# A minibinder for the MGS-like domain of PurH

Target, the MGS-like domain of the bifunctional purine biosynthesis protein PurH from Thermotoga maritima: MKRILVSLYEKEKYLDILRELHEKGWEIWASSGTAKFLKSNGIEANDVSTITGFENLLGGLVKTLHPEIFAGILGPEPRWDVVFVDLYPPPDIDIGGVALLRAAAKNWKKVKPAF

Starting binder, 94 residues: NEPVDLEAVLAYLKRKLKEAAQKVDLENPEYREALAYLRKMSLNTVRRQAEDYNADPTLTLKTKFKLLMLYANILFGVYEDLVEEIQEEEAAAQ

The binder's second and third helices cover a site that includes the target's proline loop (P89, P90, P91), a helix bearing L101, R102 and K106, a loop with W108 and K109, and the stretch from K112 to F115. All structures and outcomes here are computed predictions, and no binding was measured.

Each step mutates the baseline, meaning the best design so far, and is compared with it.

## The target helix and the W108 loop

Q: Step 1 is V78->M. The binder's V78 rests against target L101. What does a longer side chain do here?

A: The modelled interface deteriorates sharply. M78 reaches target R102 and F115 as well as L101, but probably needs more room than this spot offers. Valine stays.

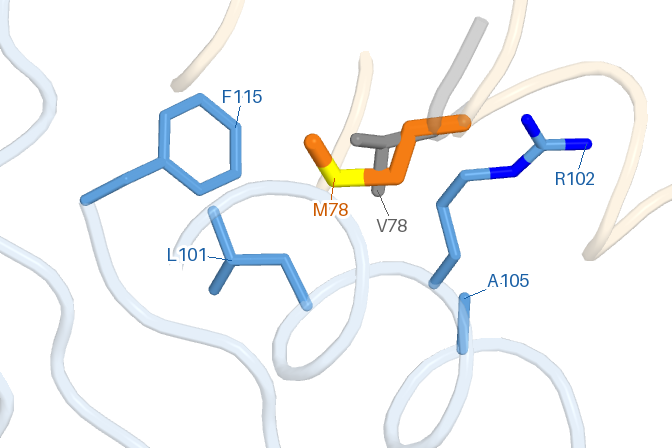
V78->M beside target L101, R102 and F115, with the old side chain gray, the new one orange and target residues blue. The close-ups each come from a single predicted structure, whose polar contacts are dashed; a bond that most other predictions lack is treated as absent in the text.

Q: The binder's E89 forms a salt bridge with target K109. How does step 2, E89->A, fare?

A: It brings a large predicted loss and is dropped. Alanine has no lasting target contact, and binder E85 slips off target W108. The charge pair may anchor this end of the third helix.

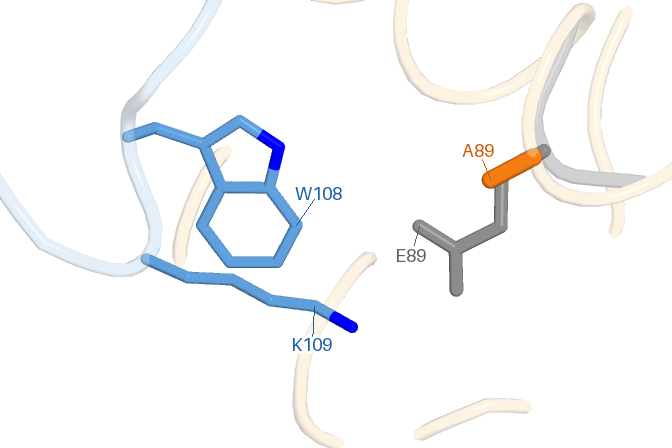
E89->A with target W108 and K109.

Q: Step 3, V78->Y, returns to the binder valine that meets target L101. What comes of an aromatic ring?

A: The predicted loss is large, so valine remains. Y78 touches target L87, L101, R102 and F115, while binder L67 loses target P91. Like methionine, tyrosine probably crowds the site: more contacts need not mean a better fit.

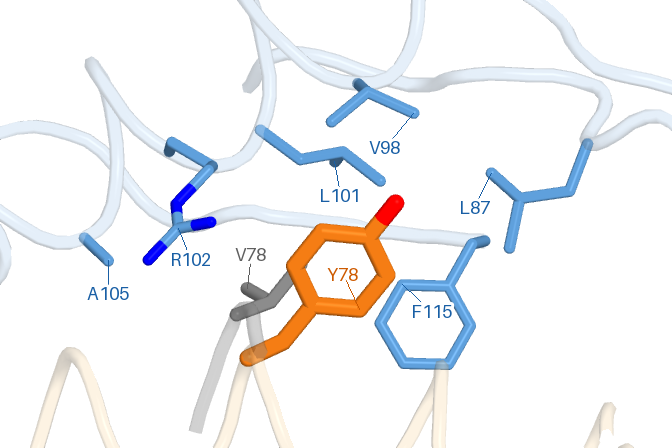
V78->Y among target L87, L101, R102 and F115.

Q: Binder E30 lies against target W108 and pairs with K109. What happens when step 4, E30->Q, removes its charge?

A: The modelled interface is essentially unchanged, and the baseline stands. Q30 gives up the salt bridge but still meets W108. Target K109 seems to depend more on its other partner, binder position 89.

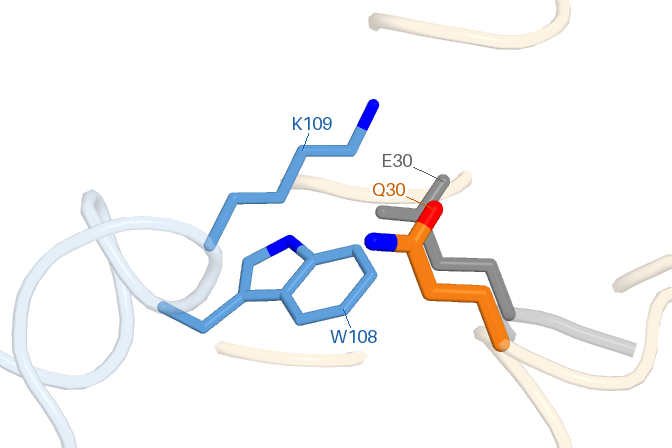
E30->Q next to target W108 and K109.

Q: Step 5 is A93->E, near the binder's C-terminus, where alanine has no stable target contact. Does the added charge matter?

A: There is no clear predicted gain or loss, and the mutation is not kept. Glutamate also finds no steady partner, presumably because it lies outside the interface.

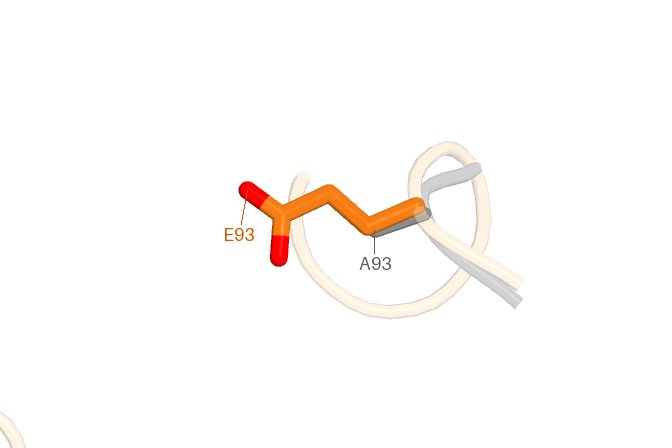
A93->E, with no target residue near enough to draw.

## The proline loop and other contacts

Q: Step 6 combines L67->Y and E89->D. Binder L67 sits on target P90 and P91, and E89 pairs with target K109. What is the result?

A: The modelled interface improves, and both mutations enter the baseline. Y67 covers the same prolines, and D89 retains the salt bridge. Aromatic rings often stack well on proline, and a shorter acid has less flexibility to lose on pairing. Either could contribute, since neither is tested alone.

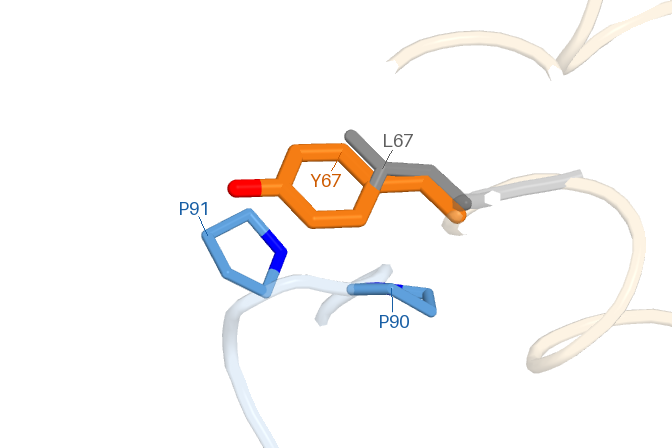
L67->Y against target P90 and P91.

Q: Binder Y53 hydrogen-bonds to the backbone of target P90. What follows from step 7, Y53->F?

A: A predicted loss follows, and tyrosine stays. F53 still touches P90 but cannot make the bond, and binder Q49 leaves target P89. Binder T45 and R48 gain bonds to the backbone of target F115, which apparently do not make up for the missing hydroxyl.

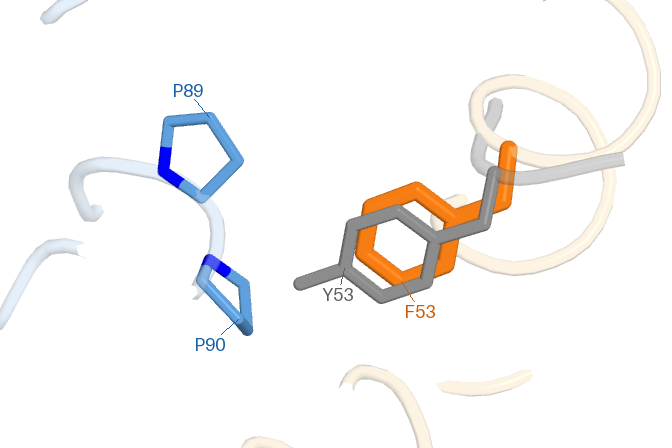
Y53->F beside target P89 and P90.

Q: Step 8 is T45->A. In the current baseline, binder T45 touches target F115. What does trimming it do?

A: The modelled interface holds steady, and the baseline is retained. A45 still meets F115, while binder S42 gains contact with that residue and R48 bonds to its backbone. R48 also nears the like-charged target K13. Threonine's hydroxyl appears dispensable.

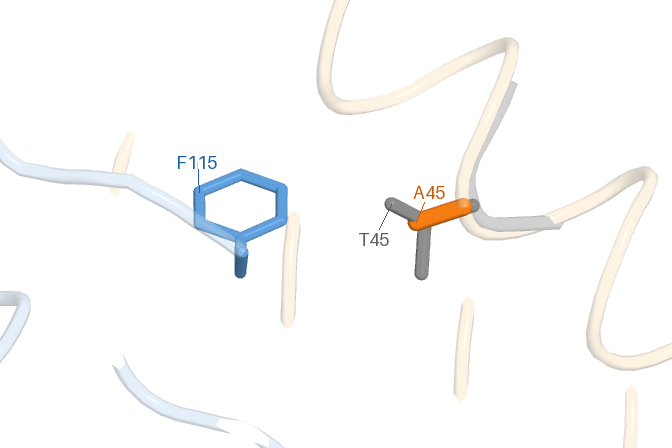
T45->A next to target F115.

Q: Step 9 pairs Q49->Y with Y71->I. Binder Q49 contacts target P89, and Y71 lies against target L87 and P90. How does the pair do?

A: The modelled interface deteriorates, so neither is kept. Y49 holds P89 and bonds to the backbone of L87, while I71 retains only P90. Branched isoleucine may fill the space less well than a ring, but the two effects cannot be separated.

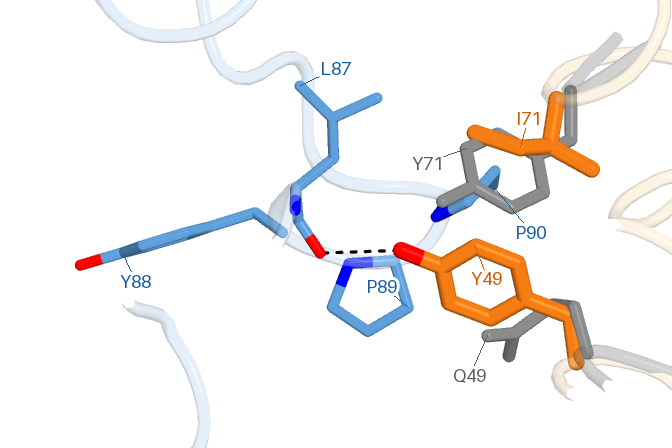
Q49->Y and Y71->I along target L87, Y88, P89 and P90.

Q: Step 10, Y71->W, enlarges the binder ring that meets target L87 and P90. What is the effect?

A: This is a large predicted loss, and Y71 remains. W71 touches L87, P89 and P90, but binder Q49 loses P89 and Y53 loses its bond to P90. The bigger ring likely displaces its neighbours from the loop.

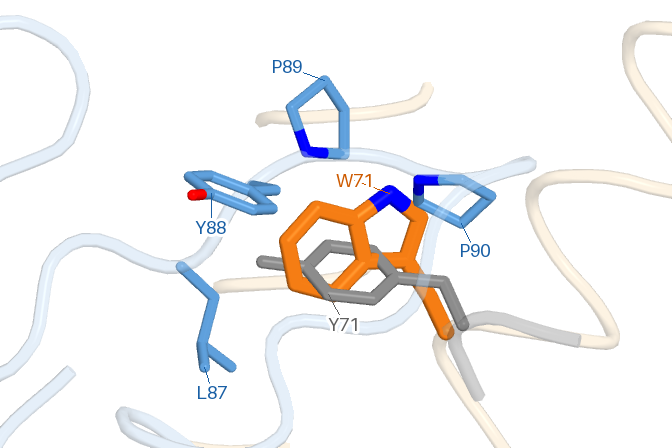
Y71->W against target L87, Y88, P89 and P90.

## The binder's outer surface and the F115 patch

Q: Step 11 makes A55->K and N73->D, at binder positions that have no steady target contact. What do the new charges do?

A: The prediction hardly moves, and the baseline carries on without them. Neither new side chain engages the target, which probably explains the flat result, although binder R48 gains a bond to the backbone of target F115.

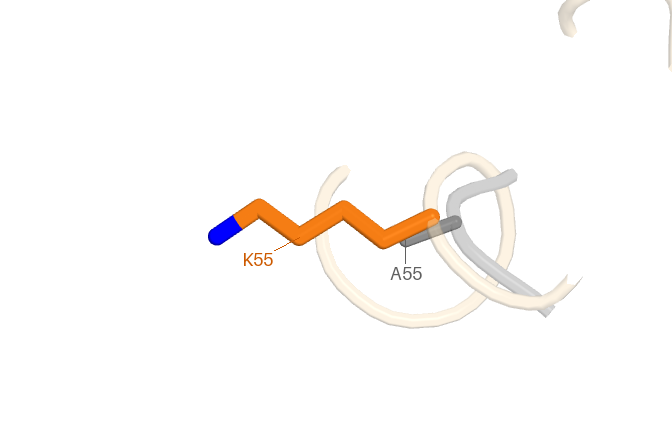
A55->K, with no target residue within drawing range.

Q: Binder L38 presses against target F115, which binder S42 only grazes. What happens in step 12, with L38->N and S42->L?

A: The modelled interface deteriorates greatly, and both are discarded. L42 now meets F115, while N38 merely brushes target P113. A polar residue plausibly suits this hydrophobic patch poorly, though the added bulk at 42 could also be responsible.

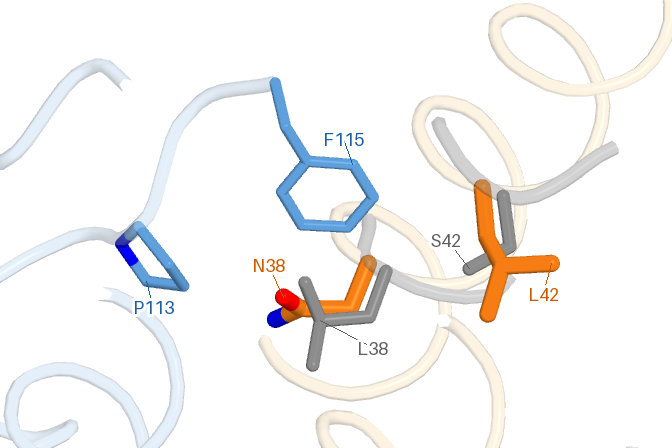
L38->N and S42->L near target P113 and F115.

## The charged face of the target helix

Q: Binder D81 lies against target R102 and forms a salt bridge with it. How does step 13, D81->S, compare?

A: It gives a slight predicted gain and joins the baseline. S81 stays against R102 and hydrogen-bonds to it. A small neutral group may satisfy the arginine at a lower cost in shedding water.

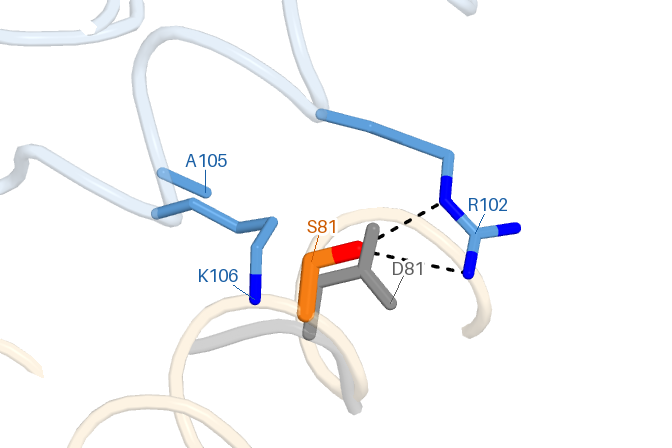
D81->S with target R102, A105 and K106.

Q: Step 14 is E85->G. Binder E85 touches target K106 and W108 and forms a salt bridge with K106. What does removing the side chain do?

A: The modelled interface improves, and the mutation is carried forward. G85 makes only faint contact with those residues, and binder E88 now pairs with K106. Glycine usually destabilizes helices, so the benefit may come from relieved crowding or a better placed salt bridge.

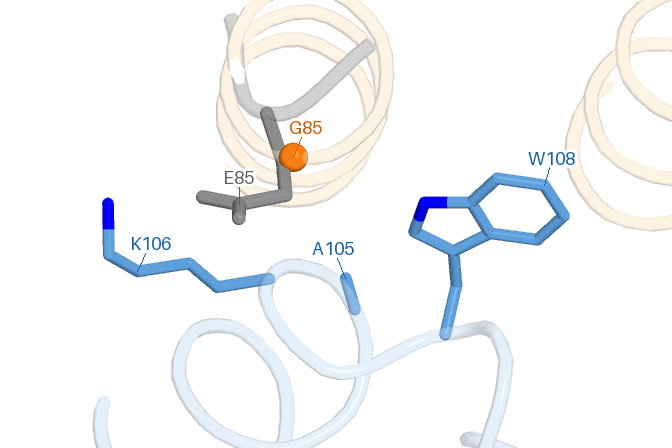
E85->G beside target A105, K106 and W108.

## The whole interface

The best design carries L67->Y, D81->S, E85->G and E89->D, a large predicted gain over the start, and its interface is modelled with confidence.

Final binder: NEPVDLEAVLAYLKRKLKEAAQKVDLENPEYREALAYLRKMSLNTVRRQAEDYNADPTLTLKTKFKYLMLYANILFGVYESLVEGIQEDEAAAQ

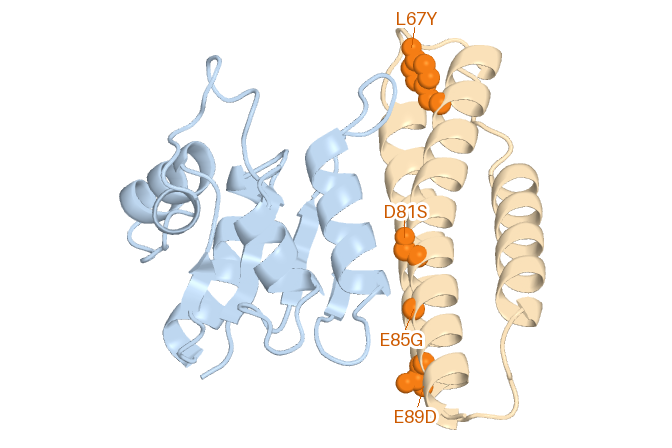
The final complex, with the target pale blue, the binder pale orange and side chains that differ from the start as orange spheres.

## What this target wants

The predictions favor hydrophobic cover for the target's W108, supplied by binder Y31, A34, L82 and I86, and for its F115, supplied by binder L38, M41 and L75. Of these, only L38 is varied, and only in a pair, so this advice rests mainly on the modelled contacts.

At the proline loop, they favor tyrosines at binder positions 53, 67 and 71, with the hydroxyl at 53 bonding to the target backbone. Support for Y67 comes only in combination with D89. Against the target helix, small binder residues do best: valine at 78, glycine at 85 and, narrowly, serine at 81. Acids at binder 84 and 88 pair with target K106, and an acid at 89 is favored for target K109.

The predictions argue against bulk at 78, tryptophan at 71, and removing the hydroxyl at 53 or the charge at 89. They also disfavor the pairs L38->N with S42->L and Q49->Y with Y71->I. Charges added away from the site change little, and salt bridges need judging individually, since those from binder 30, 81 and 85 can go without a predicted loss.